Designing a nanobody against FabZ

The surface this nanobody covers is a stretch of beta strands and neighbouring loops, where exposed hydrophobic side chains lie among charged ones. It belongs to FabZ, the 3-hydroxyacyl-[acyl-carrier-protein] dehydratase of Shewanella denitrificans.

The target sequence is: MSNQLNTMDIKEILKYLPHRYPFLLIDRVLDFTRGESLHAIKNVTINEPFFQGHFPVQPVMPGVLILEAMAQATGLLAFKTMSEEPSPNVLYYFAGIDKARFKRVVGPGDQIHFHVKMIKERRGIGVFIGEAYVDGELACSAEIMCARREISK

The starting nanobody is: QVQLQESGGGLVQAGGSLRLSCAASGSSIIYYLFGWYRQAPGKQRELLASISPTGYTKYADSVKDRFTISRDNAKNTVYLQINSLKPEDTAVYYCNSKDEFSDDEDLNYWGQGTQVTVSS

Here is the predicted structure of the unmutated complex.
């Protein structure tokens, strides 16, 4: 068994995820195991565009955007698990969220660590559990369903 | 509802190792956070290690380099590998679980415990 971590920098992430500024919310993958799990990060800065509106008096990362970032991490795991090469004709859509809990406020200066795990996959729908940690404390947990969809060009 | 049964305890000489098991029944452990605790006579129960549904682990500083928690969801079982044992590790070891994806922060399930005795 190799001790080498399976990392992905932003250049590699951009090959798999179609998201771009301001909706791309994963900075780096620190490790993954095909068919099993992935560990990714997002650095939350004062320059995030959503802080203009959420909230003018107190910058708080919206919980739904934590979930969106978590779903982007599940999409990366889905691509790597299927042994698929990057394709501009394949998207993974949010198909559902269940059991979502928010345990801690996330704001400027926080680094979020996403841990996502595939718990089943059938007929192009992946089901994952995910956790988001800041400073070793759980900030968010959820069950996420993503659906694979091919699109025509 | 989850029921927990610990095993793997016993008498061991200082420097030795044991592997504790926590077998779960009643439901799948996929959504459950697990913790291993110990309690020596006359002392409060002490958290040693925890493992989240995604495999995120935490350890008490006192055991960080000697104990390893792991889980096998297919076997519905959680393990604690306890190495380099010392007489002060002598205690009853308990497995605890809770549904991490639930709002009920107070609902916990406990096993009956397994005795670990470390001779000098």
């Amino acid at each position: 068994m190799s001790n080498q971590l399976n990392t992905m920098d932003i250049k590699e992430i951009l090959k798999y995820l179609p998201h771009r500024y301001p909706f791309l919310l994963i900075d780096r993958v620190l490790d993954f195991t095909r068919g099993e799990s992935l560990h990714a990060i997002k650095n939350v800065t004062i320059n995030e565009p959503f802080f203009q509106g959420h909230f003018p008096v107190q910058p708080v990362m919206p919980g739904v955007l934590i979930l969106e970032a978590m779903a982007q991490a599940t999409g990366l795991l889905a691509f790597k698990t299927m042994s698929e090469e990057p394709s501009p004709n394949v998207l993974y859509y949010f198909a559902g969220i269940d059991k979502a809990r928010f345990k801690r406020v996330v704001g400027p200066g926080d680094q979020i660590h996403f841990h996502v795990k595939m718990i089943k996959e059938r007929r192009g729908i992946g089901v994952f559990i995910g956790e988001a940690y800041v400073d070793g404390e759980l900030a968010c947990s959820a069950e996420i369903m993503c659906a694979r969809r091919e699109i025509s060009k | 509802q989850v029921q927990l049964q610990e095993s793997g305890g016993g008498l061991v000489q200082a420097g030795g190792s044991l592997r504790l098991s926590c077998a779960a029944s009643g439901s799948s452990i996929i959504y459950y956070l697990f913790g291993w605790y110990r309690q020596a006579p006359g002392k409060q129960r002490e958290l040693l290690a925890s493992i989240s549904p995604t495999g995120y682990t935490k350890y008490a500083d006192s055991v960080k380099d000697r104990f390893t928690i792991s889980r096998d969801n297919a076997k519905n079982t959680v393990y604690l590998q306890i190495n380099s044992l010392k007489p002060e590790d002598t205690a009853v070891y308990y497995c605890n679980s809770k549904d991490e994806f639930s709002d009920d922060e107070d609902l916990n399930y406990w096993g009956q415990g397994t005795q670990v005795t470390v001779s000098s």

Numbering runs sequentially along each chain, without an antibody scheme. All structures and outcomes here are computer predictions, not measurements. A script chooses the mutations, and each variant is built on the running best and compared with it.

The first variant combines I30M in CDR1, S52N in CDR2, and F101M and D103L in CDR3, and it ranks far lower. The model cannot place it reliably, so only the original contacts offer clues. Binder I30 rests on target I119, S52 hydrogen bonds to target E131, and F101 lies against target K99, I129, S141 and A142. Leucine cannot keep the salt bridge from D103 to target R101, though any of these mutations could be responsible.

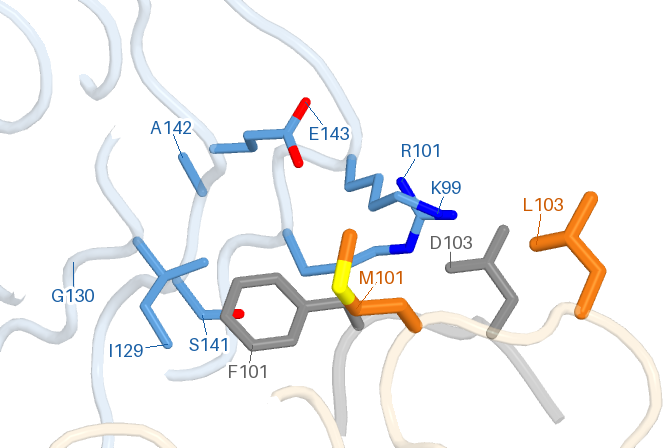
F101M and D103L near target K99, R101 and I129, laid onto the earlier pose, with old side chains gray, new ones orange and target residues blue. Dashes in these pictures mark polar contacts in a single prediction; the discussion ignores those that don't recur across predictions.

With S52V, T54D and Y56H in CDR2 and S102K in CDR3, predicted binding is sharply reduced, and no dependable pose emerges. In the starting design, both S52 and T54 hydrogen bond to target E131. Valine has no hydroxyl to offer, and aspartate would bring a negative charge up to that glutamate. Histidine also shrinks the ring with which Y56 covers target H115 and Y133.

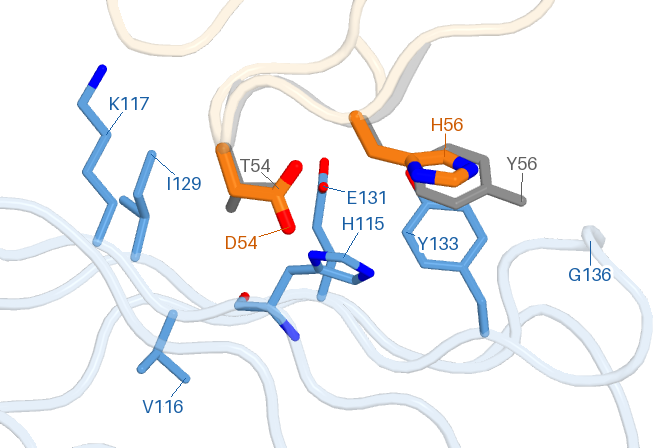
T54D and Y56H on the earlier pose, with target H115, E131 and Y133.

The combination of I30S, S52T and S102R is predicted to be very damaging. Its placement is uncertain, but serine would give up hydrophobic contact with target I119, and arginine would put a positive charge near target R101, which S102 only grazes. Threonine keeps the hydroxyl at 52, although its added methyl might disturb the bond to target E131.

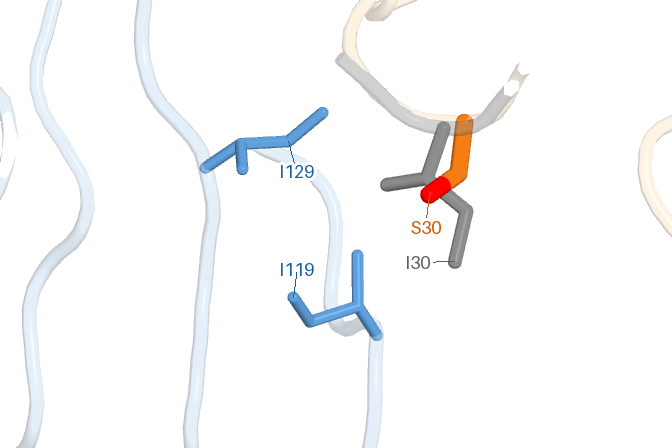
I30S on the earlier pose, with target I119 and I129.

Y56V paired with D103E ranks far lower, and the model finds no convincing arrangement. Valine is probably too short to replace the tyrosine ring against target H115 and Y133. Glutamate retains the charge that pairs with target R101, making the lost ring the likelier culprit.

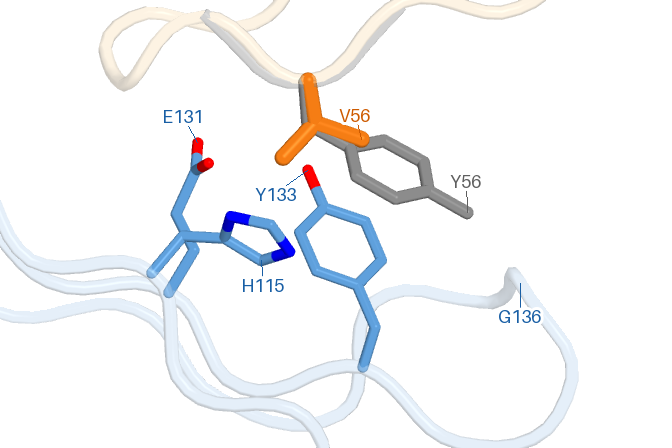
Y56V on the earlier pose, with target H115 and Y133.

Two CDR1 mutations, I30V and Y31N, make the modelled interaction stronger, and this variant becomes the running best. V30 still rests on target I119. N31 only brushes target K99 and I129, giving up the tyrosine's close contact with both and its hydrogen bond to target E143. Elsewhere, P53 settles against target I129 as F101 leaves it, T54 reaches target K117, and E100 meets target E131. A small shift in fit may help, but the contacts do not clearly explain the gain.

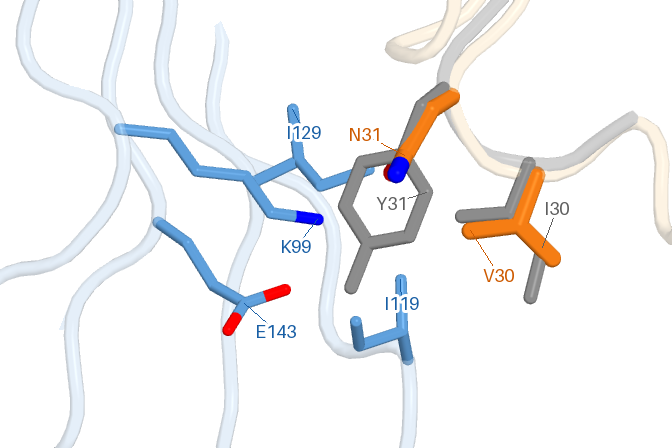
Y31N and I30V, with target K99, I119, I129 and E143.

Next come P53V, T54V and Y56F in CDR2, with E100S in CDR3. Predicted affinity is much lower, and the pose is unresolved. Valine matches threonine's shape but cannot hydrogen bond to target E131, while phenylalanine keeps the ring at 56 without its hydroxyl. Replacing the proline may also loosen the loop, and serine would have less reach toward target L138 than E100 does.

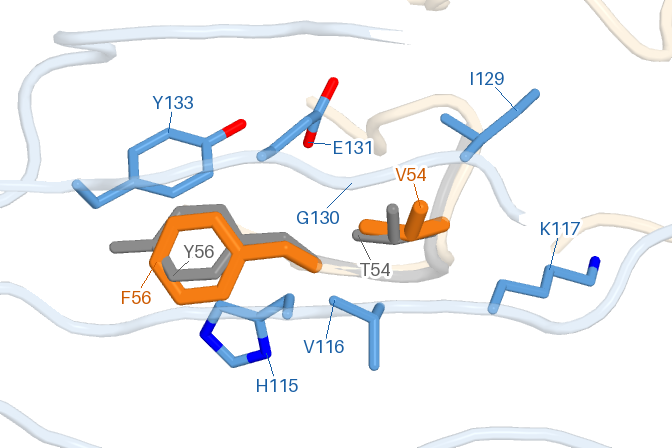
T54V and Y56F, with target H115, E131 and Y133.

When P53E accompanies T54H, the modelled interaction gets far weaker. No trustworthy structure shows why, but both positions fit closely in the running best. Glutamate would put a charge where proline meets hydrophobic target I129, and histidine may be too bulky for threonine's place among target H115, K117, I129 and E131.

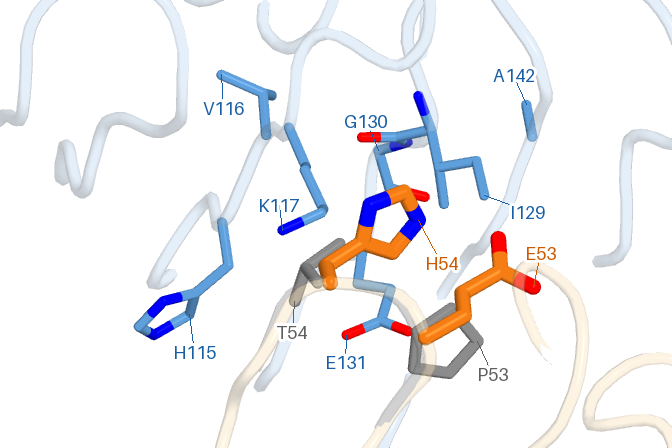
T54H and P53E on the earlier pose, with target H115, K117, I129 and E131.

A variant carrying N31I, P53Q and F101E ranks much lower, with no settled binding mode. N31 has little contact to lose, whereas P53 sits on target I129 and F101 lies against target K99, S141 and A142. Trading these nonpolar rings for polar side chains plausibly costs packing, even with positive target residues nearby to attract the glutamate.

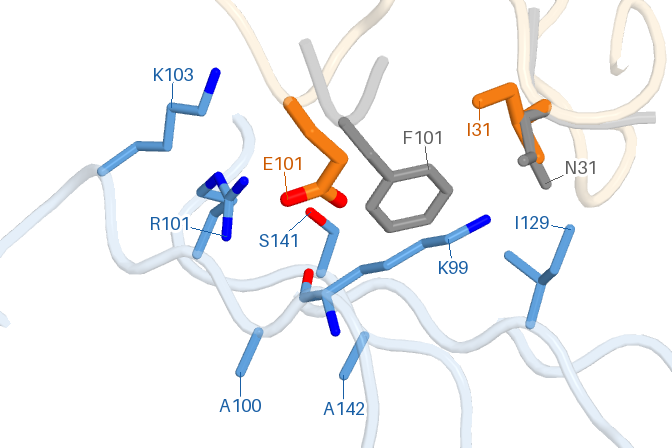
F101E and N31I on the earlier pose, with target K99, R101, S141 and A142.

N31Y in CDR1, G55D in CDR2 and E105D in CDR3 together improve predicted binding, giving a new running best that also keeps V30. The restored tyrosine again lies against target K99 and I129 and hydrogen bonds to target E143. Where glycine made no lasting contact, D55 forms a salt bridge with target K117. D105 pairs with target K103, a link E105 had at the start but no longer held steadily.

These gains appear to outweigh some costs. D55 is near the like-charged target E36, binder R71 comes close to target K117, and the contacts that P53, T54 and E100 picked up earlier recede. The credit cannot be divided among the mutations.

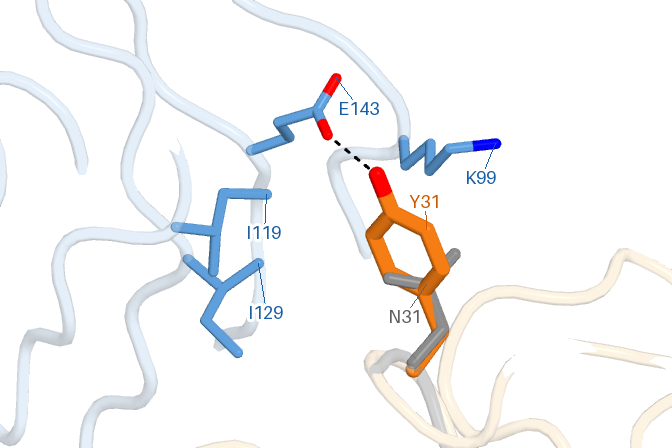
N31Y, with target K99, I119, I129 and E143.

For Y56R with S102Q, predicted affinity falls steeply, and the model cannot dock the nanobody with any certainty. S102 has only a glancing contact with target R101, so suspicion falls mainly on position 56. A flexible, charged arginine may be a poor substitute for an aromatic ring against target H115 and Y133.

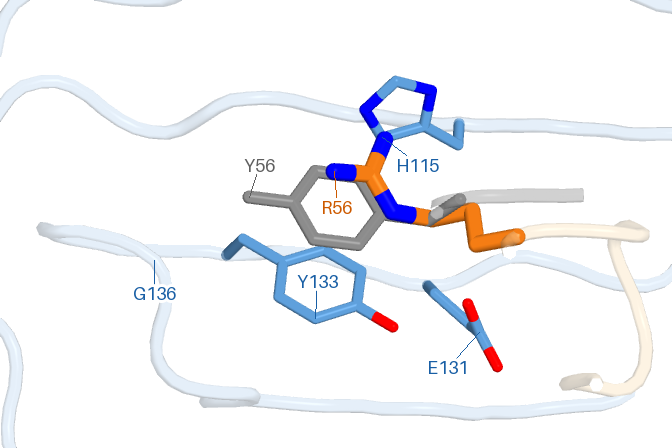
Y56R, with target H115, E131 and Y133.

Y31F, P53Y, D55R and D103S, taken together, are predicted to be highly damaging. The pose is in doubt, but the chemistry suggests several losses. Phenylalanine cannot make the hydrogen bond to target E143, serine gives up the salt bridge to target R101, and arginine would face target K117 with the same charge. Tyrosine also adds considerable bulk at 53.

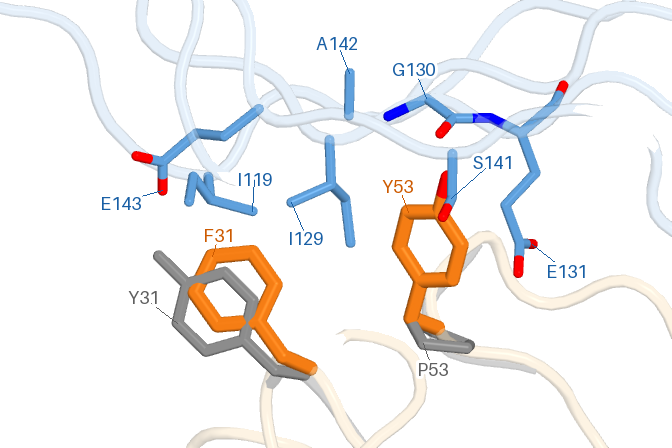
Y31F and P53Y on the earlier pose, with target I129, E131 and E143.

Predicted binding is greatly reduced by P53I, T54M, D55L and E100G, which leave no credible pose. The CDR2 mutations make the loop's tip more hydrophobic, removing the hydroxyl that bonds to target E131 and the acid that pairs with target K117. Glycine at 100 would remove a negative charge near target E131, but also the side chain resting on target L138.

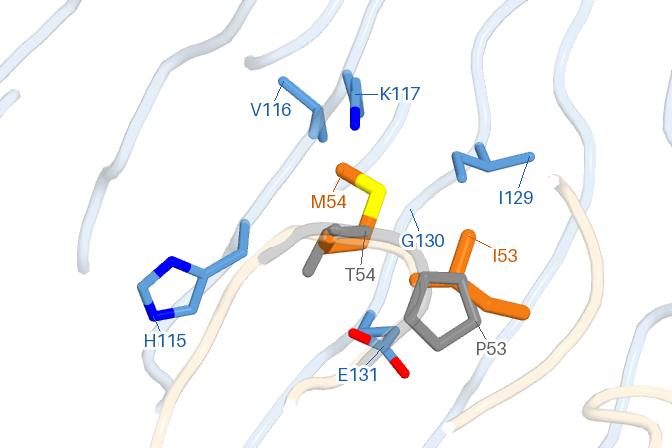
T54M and P53I on the earlier pose, with target H115, K117, I129 and E131.

The variant with L33V in CDR1 and E100Q, D103E and D106N in CDR3 ranks higher, and all of these mutations carry forward. E100 had held a negative charge close to target E131. Q100 hydrogen bonds to that residue instead and still touches target L138, so a likely repulsion becomes an attraction. That is the most plausible source of the gain, though it is not tested alone.

E103 keeps the salt bridge to target R101, which supports blaming Y56V for the earlier result with D103E. Positions 33 and 106 have no consistent target contact before or after. In CDR2, P53 returns to target I129, and T54 regains target K117 while leaving target G130.

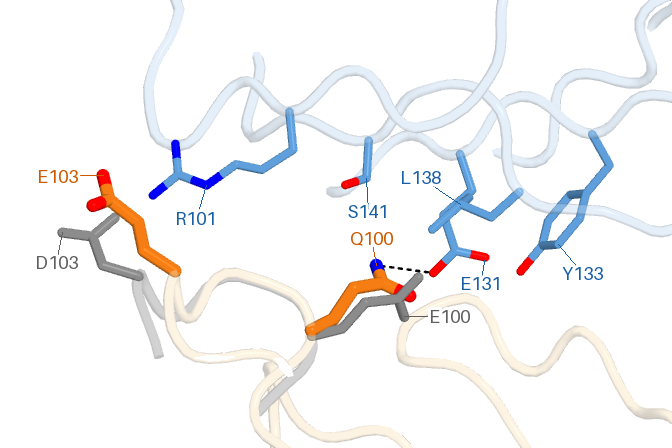
E100Q and D103E, with target R101, E131 and L138.

With V30L, S52I, Y56A and F101Y, the modelled interaction becomes much weaker and its geometry unclear. Leucine at 30 and tyrosine at 101 are fairly conservative changes. More suspect are isoleucine, which removes the hydrogen bond from S52 to target E131, and alanine, which strips away the ring against target H115 and Y133.

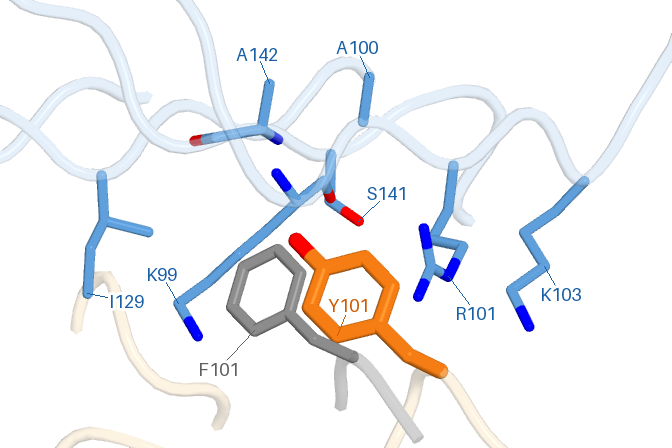
F101Y on the earlier pose, with target K99, R101, S141 and A142.

S52N and T54H rank far lower as a pair, again without a reliable placement. Both new side chains can form hydrogen bonds, yet both are larger than those they replace. In the running best, S52 bonds to target E131, and T54 does so in a snug site that includes backbone hydrogen bonding. Size and geometry therefore seem to matter here along with polarity.

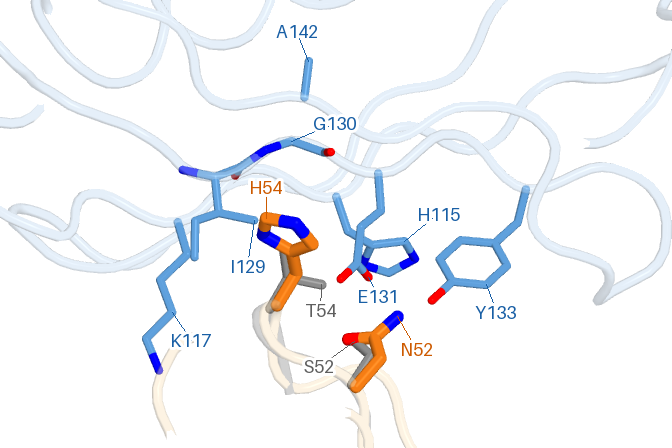
T54H and S52N on the earlier pose, with target H115, K117 and E131.

Combining Y31K, Y56T, Q100V and F101I lowers predicted affinity dramatically, and the model offers no firm pose. The variant removes aromatic rings from every CDR, along with glutamine's hydrogen bond to target E131. Lysine could in principle pair with target E143, but it would also approach the positive target K99.

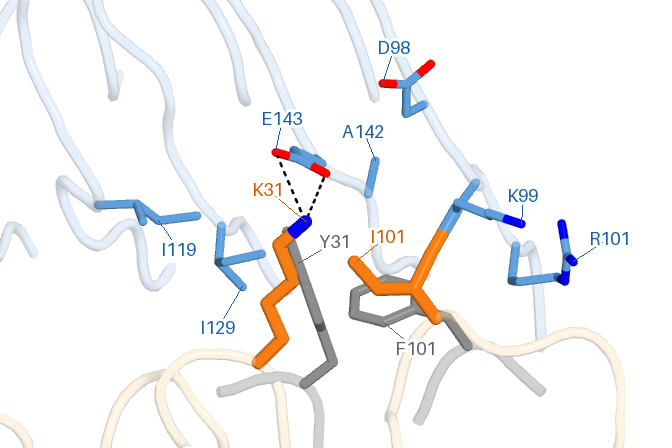
F101I and Y31K on the earlier pose, with target K99, I129, A142 and E143.

The best design overall is the one made by L33V, E100Q, D103E and D106N, which also inherits I30V, G55D and E105D. It ranks far higher than the start, and its interface is predicted with confidence.

Its sequence is: QVQLQESGGGLVQAGGSLRLSCAASGSSIVYYVFGWYRQAPGKQRELLASISPTDYTKYADSVKDRFTISRDNAKNTVYLQINSLKPEDTAVYYCNSKDQFSEDDNLNYWGQGTQVTVSS

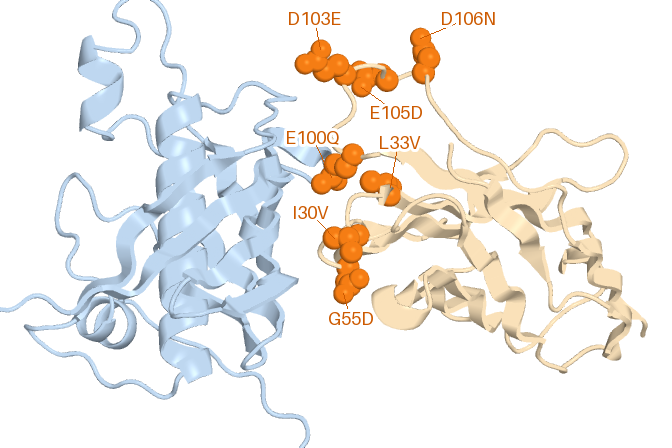
The final complex, with the target pale blue, the binder pale orange and side chains that differ from the start as orange spheres.

On this target, the predictions favor surrounding E131 with neutral hydrogen bonding partners: small hydroxyl side chains at binder positions 52 and 54, and glutamine at 100. They favor aromatic rings around that centre, with Y56 against target H115 and Y133, and F101 against target K99, S141 and A142. Y31 adds contact with target I129 and a hydrogen bond to E143, although a design with asparagine there also advanced. Compact nonpolar residues suit the target's isoleucines, with V30 on I119 and P53 on I129.

The target's positive residues call for acids, with D55 facing K117, E103 facing R101 and D105 facing K103, while binder K58 bonds to the backbone of target G136. The predictions argue against larger or nonpolar replacements at 52 and 54, losing the rings at 53, 56 or 101, and placing like charges near target E131, K117 or R101. Because every variant changes several residues, these preferences are inferences from combinations.